The target is a nucleoside-diphosphate kinase from Actinomycetes: MDNTLILMKPDVYERGLQAEILEAIRQLPLTLEEHFQVRFTPEGIFELWPRIYGWRWTNSLMEDFPHHPLDAYVLTGDGAVPTVIEFKDALREQRSQVNSYRNMLHSPDDQAAFDREYRYLDSIRVA

The starting binder is a nanobody of 121 residues: QVQLVETGGGSVQAGDSLTLSCAASERISNLIFMGWYRQVPGKEREPVAALIAGPTTKNYADSVEGRFTISRDNAKNTMYLRMSSLKPEDTAVYYCAALITESEDRFTFYWGQGTQVTVSS

Computed backbone of the complex, before any changes:
């Protein structure tokens, strides 16, 4: 039984995709355990991406992520981490380039990343 | 405009095997995932198995893990659910569904009409 999470990135809101993506999340063969909102500070993005390459992307993240609360979802199930990784990759219209800012969703790469990222996101809840 | 049609349902005894088919009316482009779902009267529809596009990652609900196998034949536009070691609690109407990117700003589920599976003791 694995835990993972999905964080909606600002481009989901710019495109009005929140409800459609949530419906898709609900249809995965995983259990949706938790939903909450978070508010980033500009520096908070480094808790998810400690080593950001492509310095132009860093400024965009630091500007856009704090702009409004973002939705986080916690999911459980066998193979939850790889399932969500494949799901987010499939949602993207084309192969995600190096532009992580405009690729809709974030999810942890493994259980250790989940533990660390969940602890941080939980500490910045606003709803 | 994609239509999904389930076939292969029926009545069997506990311990039997059954294979469901989900035929799509045309090749599905921009597929995000396909899956099987089931619904017992009076309960919400629940996911059973899913097949994510790209590398073919397969995922199963805990209650069917090790007993059910999902697969897809792209040449025939058909997805399968092989169900083995069937139990009375597997009795349900089974639906297939596909999540498709319709446009940059729209994702749509297409659902089949369902096929009944009944497992007797």
């Amino acid at each position: 039984m694995d835990n993972t999470l999905i964080l909606m990135k600002p481009d989901v809101y710019e495109r009005g995709l929140q409800a459609e993506i949530l419906e898709a999340i609900r249809q995965l063969p995983l259990t949706l355990e938790e939903h909450f909102q978070v508010r980033f500070t500009p520096e908070g993005i480094f808790e998810l991406w400690p080593r950001i390459y492509g310095w132009r992307w860093t400024n965009s993240l630091m500007e856009d992520f704090p702009h409004h609360p973002l939705d986080a979802y916690v999911l459980t199930g066998d193979g939850a981490v790889p399932t969500v990784i494949e799901f987010k990759d499939a949602l993207r219209e084309q192969r995600s380039q190096v532009n992580s800012y405009r690729n809709m969703l974030h999810s942890p790469d493994d259980q250790a990343a989940f533990d660390r990222e969940y602890r941080y996101l939980d500490s910045i809840r606003v709803a | 405009q994609v239509q999904l049609v389930e076939t292969g349902g029926g009545s069997v005894q506990a311990g039997d095997s059954l294979t469901l088919s989900c035929a799509a009316s045309e090749r599905i482009s921009n597929l995000i995932f396909m899956g099987w779902y089931r619904q017992v009267p009076g309960k919400e529809r629940e996911p059973v198995a899913a097949l994510i596009a790209g590398p073919t990652t397969k995922n199963y609900a805990d209650s069917v893990e090790g007993r059910f196998t999902i697969s897809r034949d792209n040449a025939k536009n058909t997805m399968y659910l092989r169900m083995s070691s069937l139990k009375p609690e597997d009795t349900a109407v089974y639906y297939c569904a596909a999540l498709i990117t319709e446009s940059e700003d729209r994702f749509t589920f297409y659902w089949g009409q369902g096929t009944q599976v009944t497992v007797s003791s």

The site is mostly helical. On the target, Leu17, Ile21, Ala24, Leu28, Pro29, Phe87 and Leu91 offer nonpolar surface, among polar residues such as Arg15, Glu20, Gln27, Thr83, Glu86, Gln94 and Arg95. Numbering runs sequentially along each chain and follows no antibody scheme. Every structure and every verdict on binding here is computed, not measured.

Will the target be bound less tightly after R106H + F107L?

No, it is predicted to be bound more tightly than by the starting design. In the binder's CDR3, Arg106 only grazes target Glu20, whereas His106 rests against it and forms a hydrogen bond. Leu107 keeps the backbone hydrogen bond to target Glu20 and the contact with Leu91, while trading Leu17 for Glu20 and Ile21. The smaller pair may fit this helix more closely, though neither substitution is tested alone. This mutant becomes the current lead.

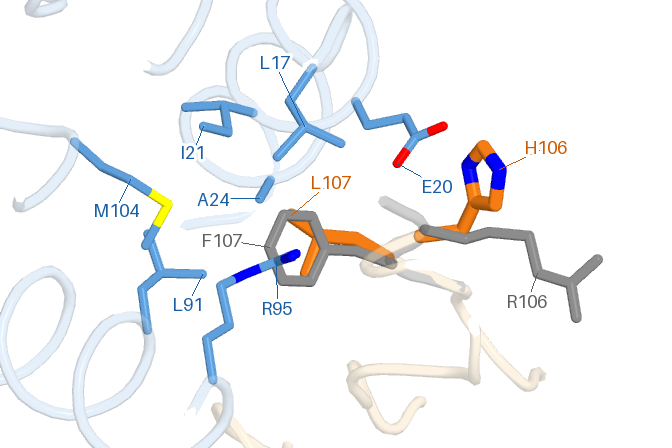
R106H + F107L beside target Leu17, Glu20, Ile21 and Leu91, with old side chains in gray, new ones in orange and target residues in blue. These views use one predicted model apiece and draw its polar contacts as dashes; the text goes by what most predictions agree on, which may be fewer bonds.

Is N59F something I'd regret ordering?

Probably, since predicted binding gets far worse. Asn59 in the binder's CDR2 lies against target Pro29 and Thr83, and hydrogen bonds to Thr83 and the backbone of Asp78. The mutant cannot be placed reliably on the target. A phenyl ring has no way to make those bonds and may also be too bulky, so either could explain the drop. Asn59 stays.

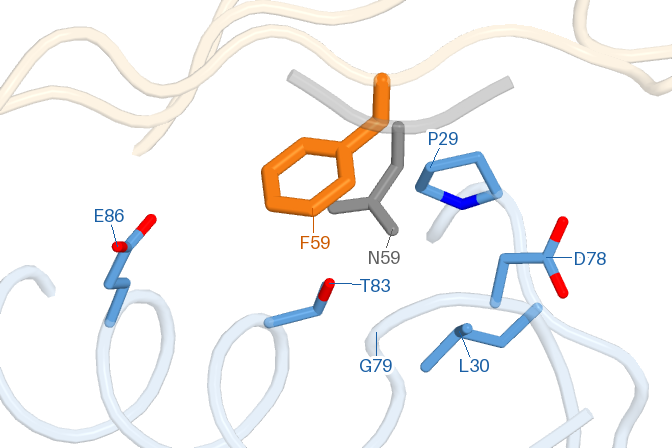
N59F with target Pro29, Asp78 and Thr83.

What would you expect N30G + F33W + D105G to do to the strength of binding?

It is expected to weaken it greatly. In the current lead, Asn30 of CDR1 brushes target Gln94, and Phe33 sits against target Gln27, Leu28 and Phe87. Asp105 of CDR3 forms salt bridges with target Arg15 and Arg95. No trustworthy complex emerges for the mutant. Crowding by tryptophan and loss of the negative charge are both plausible causes, but they cannot be separated here.

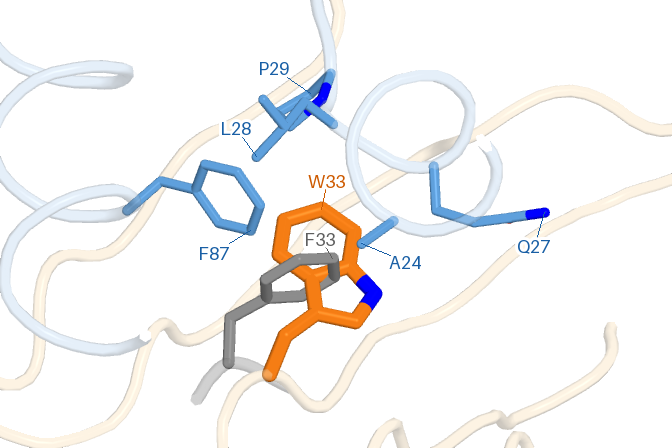
The F33W substitution with target Gln27, Leu28 and Phe87.

Good or bad for binding: F33R?

Very bad, by prediction, and the mutant finds no convincing position on the target. This time binder Phe33 changes alone. Its ring meets a largely nonpolar patch around target Leu28 and Phe87, where arginine would presumably have to bury a charge without a partner. The current lead is unchanged.

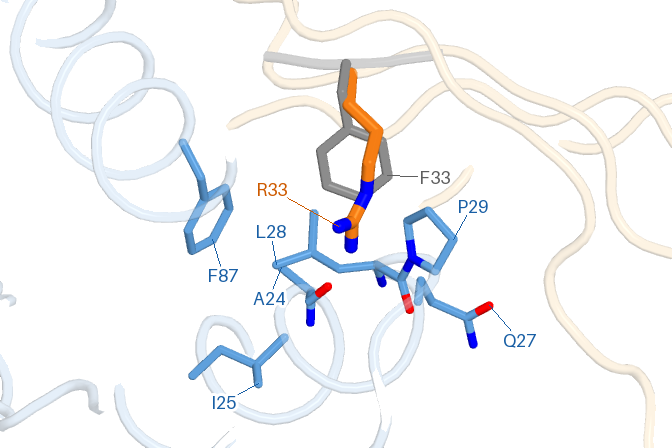
F33R laid onto the earlier design's pose, among target Ala24, Gln27, Leu28 and Phe87.

Does N30Y + T57K make this a weaker binder?

Yes, it is modelled as far weaker. Binder Asn30 has only a glancing contact with target Gln94, but Thr57 in CDR2 touches and hydrogen bonds to target Glu86. Lysine might seem a natural partner for glutamate, yet it may be too long to reproduce that close bond. With no dependable structure, the large tyrosine remains a suspect too, and neither substitution is kept.

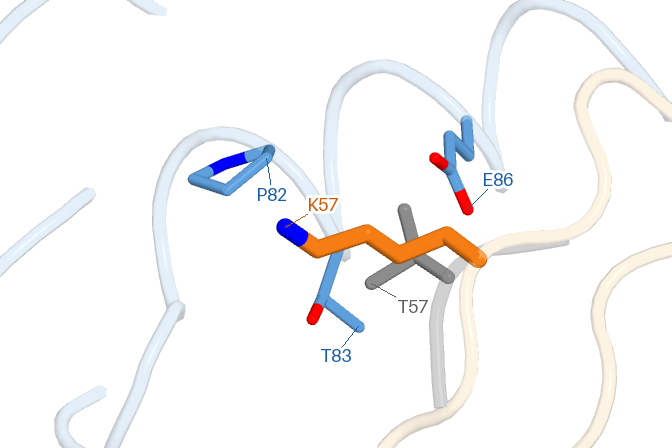
The T57K substitution with target Pro82, Thr83 and Glu86.

Will the target be held less tightly after P55G?

No, the prediction is that it is held much more tightly. Position 55 in the binder's CDR2 hardly reaches target Glu86 as either proline or glycine, so its own contacts do not explain the gain. New contacts appear elsewhere: binder Phe33 with target Ala24, binder Pro47 with target Gln27, and binder Ile52 with target Phe87. Replacing a rigid proline with a flexible glycine may let the loop relax and the whole nanobody settle. P55G joins the current lead.

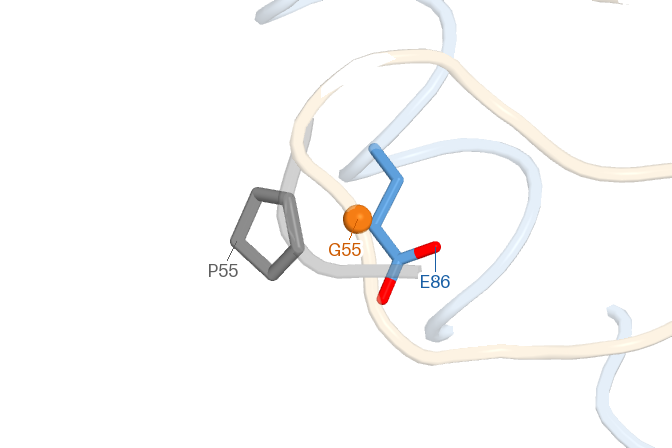
P55G beside target Glu86.

Would I regret ordering T57R, as far as binding goes?

Probably, as computed binding gets worse. Binder Thr57 hydrogen bonds to target Glu86 through both its side chain and its backbone. Arg57 retains the backbone bond and lies along target Pro82 and Glu86, but forms no salt bridge. The added surface apparently does not repay the lost hydroxyl bond in this setting, and the current lead stands.

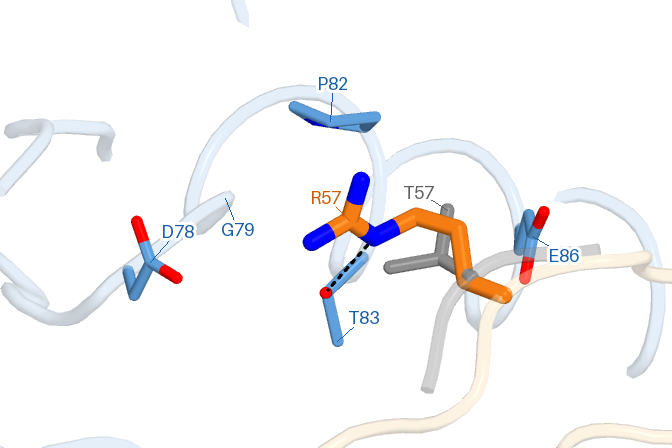
T57R with target Pro82, Thr83 and Glu86.

What, if anything, should N30G + T101P do to binding?

It is predicted to weaken it sharply. Binder position 30 loses its faint contact with target Gln94, while Pro101 in CDR3 touches Gln94 just as Thr101 does. The other losses are farther off: binder Phe33 and Leu99 both leave target Ala24, and binder Leu107 leaves target Ile21. Both substitutions alter backbone freedom, so a change in loop shape is a reasonable guess. The mutant is set aside.

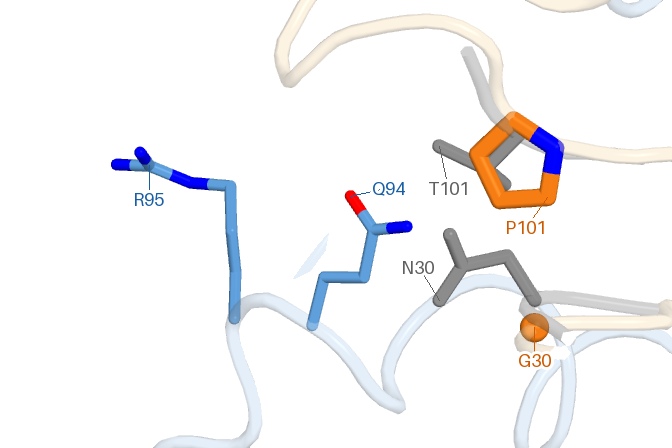
N30G + T101P with target Gln94 and Arg95.

Is I32N + A50F + T56N good or bad for binding?

Bad, with a large predicted loss and no credible bound arrangement. In the current lead, Ile32 of CDR1 nestles against target Phe87, Ala90, Leu91 and Gln94. In CDR2, Ala50 meets target Pro29, and the backbone of Thr56 hydrogen bonds to target Glu86. Asparagine at 32 would put a polar amide on a greasy patch, and phenylalanine at 50 may lack room, but the blame cannot be assigned to any one change.

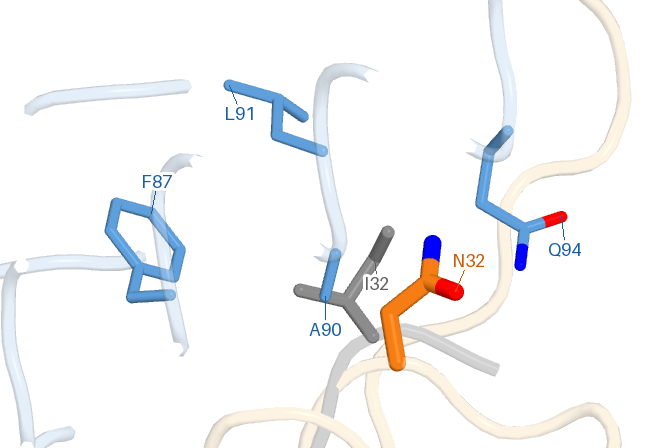
The I32N substitution laid onto the earlier design's pose, with target Phe87, Ala90, Leu91 and Gln94.

Does A53S + F109L weaken the nanobody's hold on the target?

Yes, the predicted hold is far weaker. Position 53 in CDR2 only skims target Ala90 with either side chain. Phe109 in CDR3 spans target Glu23, Ala24 and Gln27, whereas Leu109 reaches only Gln27. Binder Phe33 also loses target Ala24. The contacts suggest that the broad ring is missed, although the serine could contribute. Neither change is carried forward.

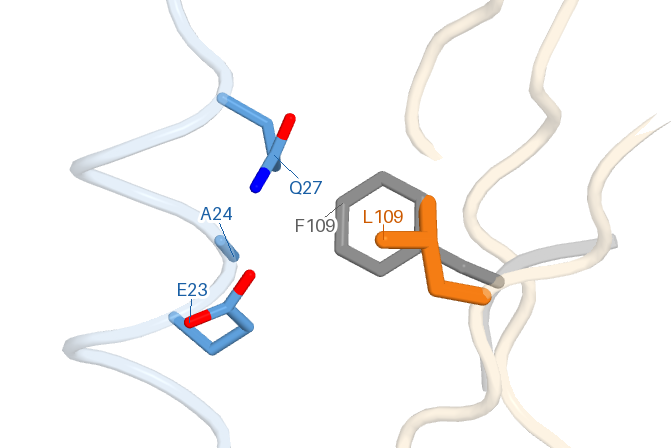
The F109L substitution with target Glu23, Ala24 and Gln27.

Will binding be looser after G55R + D105P?

Yes, it is computed to be much looser. Binder Arg55 gains contact with target Glu86 and a salt bridge to Glu93. Binder Pro105 gives up the salt bridges to target Arg15 and Arg95, instead touching Leu17 and making a backbone hydrogen bond to Arg95. Meanwhile, binder Thr56 and Thr57 lose their backbone bonds to target Glu86, and binder Thr101 parts from target Gln94. Both loops may be distorted, and the new salt bridge does not rescue the mutant.

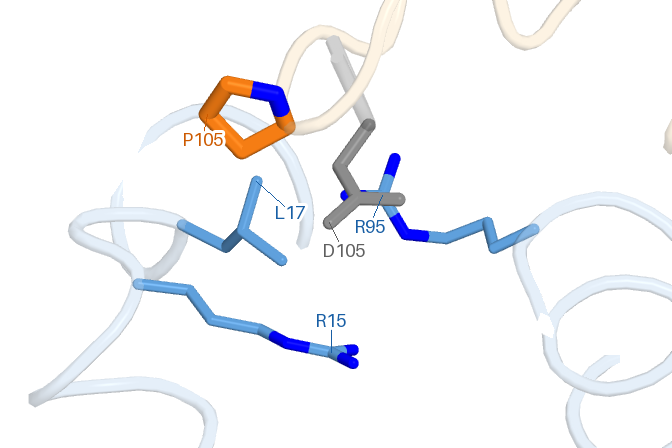
The D105P substitution with target Arg15, Leu17 and Arg95.

Is F33W + T57Y an order I'd come to regret?

Very likely, because modelled binding is far worse and the mutant's placement is uncertain. Binder Phe33 now fits among target Ala24, Gln27, Leu28 and Phe87, while binder Thr57 hydrogen bonds to target Glu86. Both replacements add bulk, and either might push the surfaces apart. The current lead stays as it is.

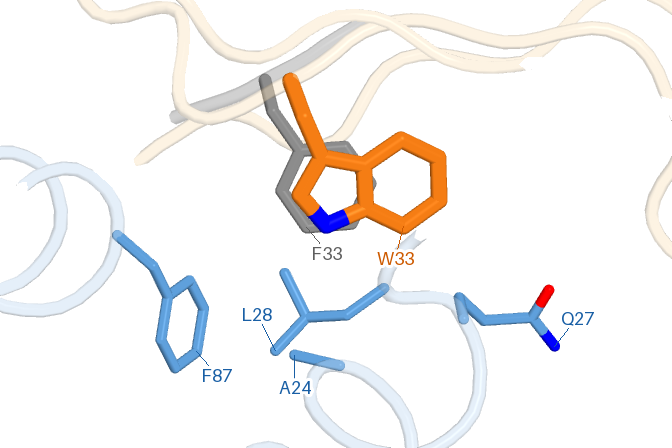
The F33W substitution among target Ala24, Gln27, Leu28 and Phe87.

What would you expect from I32L + F33W + G55D?

Much weaker binding is predicted, with no reliable complex to inspect. Binder Ile32 and Phe33 share target Phe87, and their replacements remain hydrophobic but differ in shape. Binder Asp55 would restrict the loop and bring a negative charge near target Glu86. Every mutant containing F33W fares badly, which casts suspicion on tryptophan without isolating its effect.

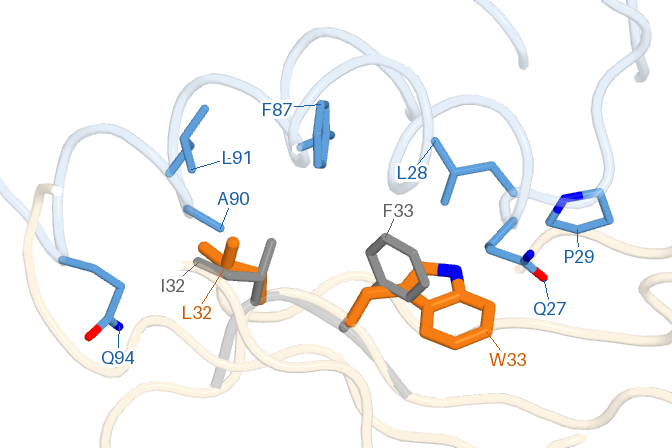
I32L + F33W laid onto the earlier design's pose, with target Leu28, Phe87, Ala90 and Leu91.

Good or bad for binding: T57R + T101M + D105Y?

Good, according to the prediction. Binder Arg57 again lies along target Pro82 and Glu86 and keeps its backbone bond, but now also hydrogen bonds to target Thr83. Binder Met101 extends from target Gln94 to Arg95. Binder Tyr105 leans on target Arg15, replacing the aspartate's salt bridges to Arg15 and Arg95. Binder His106 and Leu107 lose their hydrogen bonds to target Glu20.

Broader contact from the longer side chains may outweigh these polar losses. Since T57R alone is unfavorable, the gain seems to depend on one or both CDR3 substitutions. All three pass into the current lead.

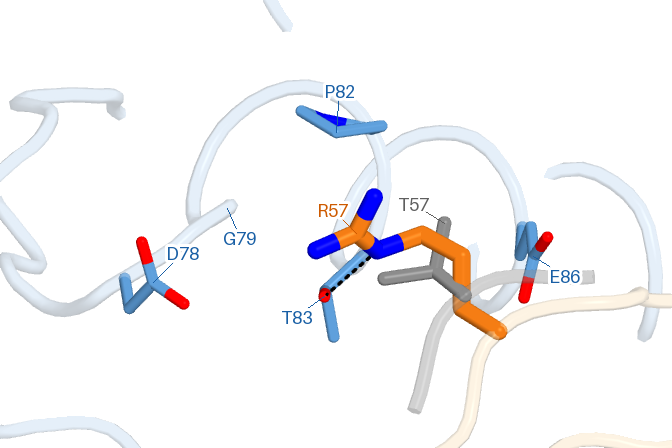
The T57R substitution beside target Pro82, Thr83 and Glu86.

Does N30G on its own make this a weaker binder?

No, predicted binding is about the same. Binder Asn30 only brushes target Gln94 and Arg95, and Gly30 still brushes Gln94, so little is at stake. This hints that the accompanying substitutions drive the losses in the earlier N30G mutants, although the surrounding sequence differs. With no clear gain, Asn30 stays.

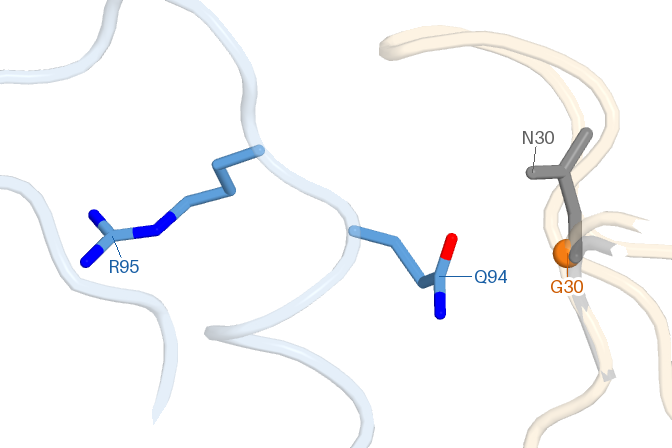
N30G with target Gln94 and Arg95.

The best design overall carries P55G + T57R + T101M + D105Y + R106H + F107L. It has a confidently modelled interface and is predicted to bind far better than the start.

Its sequence is: QVQLVETGGGSVQAGDSLTLSCAASERISNLIFMGWYRQVPGKEREPVAALIAGGTRKNYADSVEGRFTISRDNAKNTMYLRMSSLKPEDTAVYYCAALIMESEYHLTFYWGQGTQVTVSS

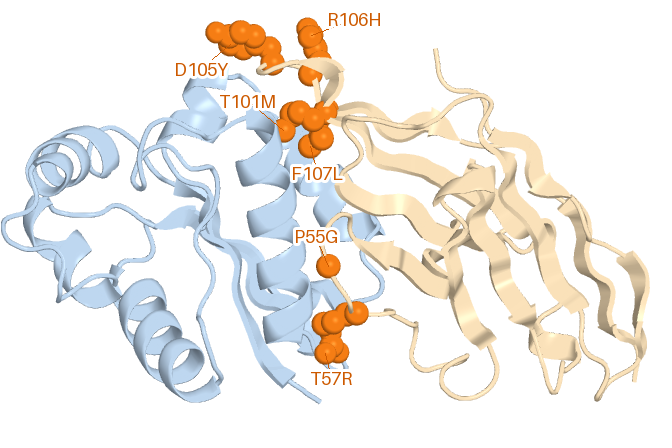
The whole final complex, with the target in pale blue, the binder in pale orange and the side chains that differ from the start as orange spheres.

So what does this target want from a binder?

The predictions favor a closely fitted hydrophobic center: binder Ile32 and Phe33 around target Phe87, binder Phe109 across target Glu23, Ala24 and Gln27, and binder Leu107, introduced together with His106, against target Ile21 and Leu91. The binder's framework residues Tyr37, Pro47 and Trp111 also meet target Gln27, though they are never varied.

In CDR2, the predictions favor glycine at 55, a small hydrogen-bonding asparagine at 59, and a backbone at 56 and 57 that can bond to target Glu86. Arginine at 57 is favored only alongside Met101 and Tyr105, which lie against target Gln94, Arg95 and Arg15.

The clearest things to avoid are arginine at binder position 33 and phenylalanine at 59. On the less direct evidence of combined substitutions, the predictions also disfavor tryptophan at 33, a polar residue at 32, a smaller side chain at 109, and proline at 101 or 105.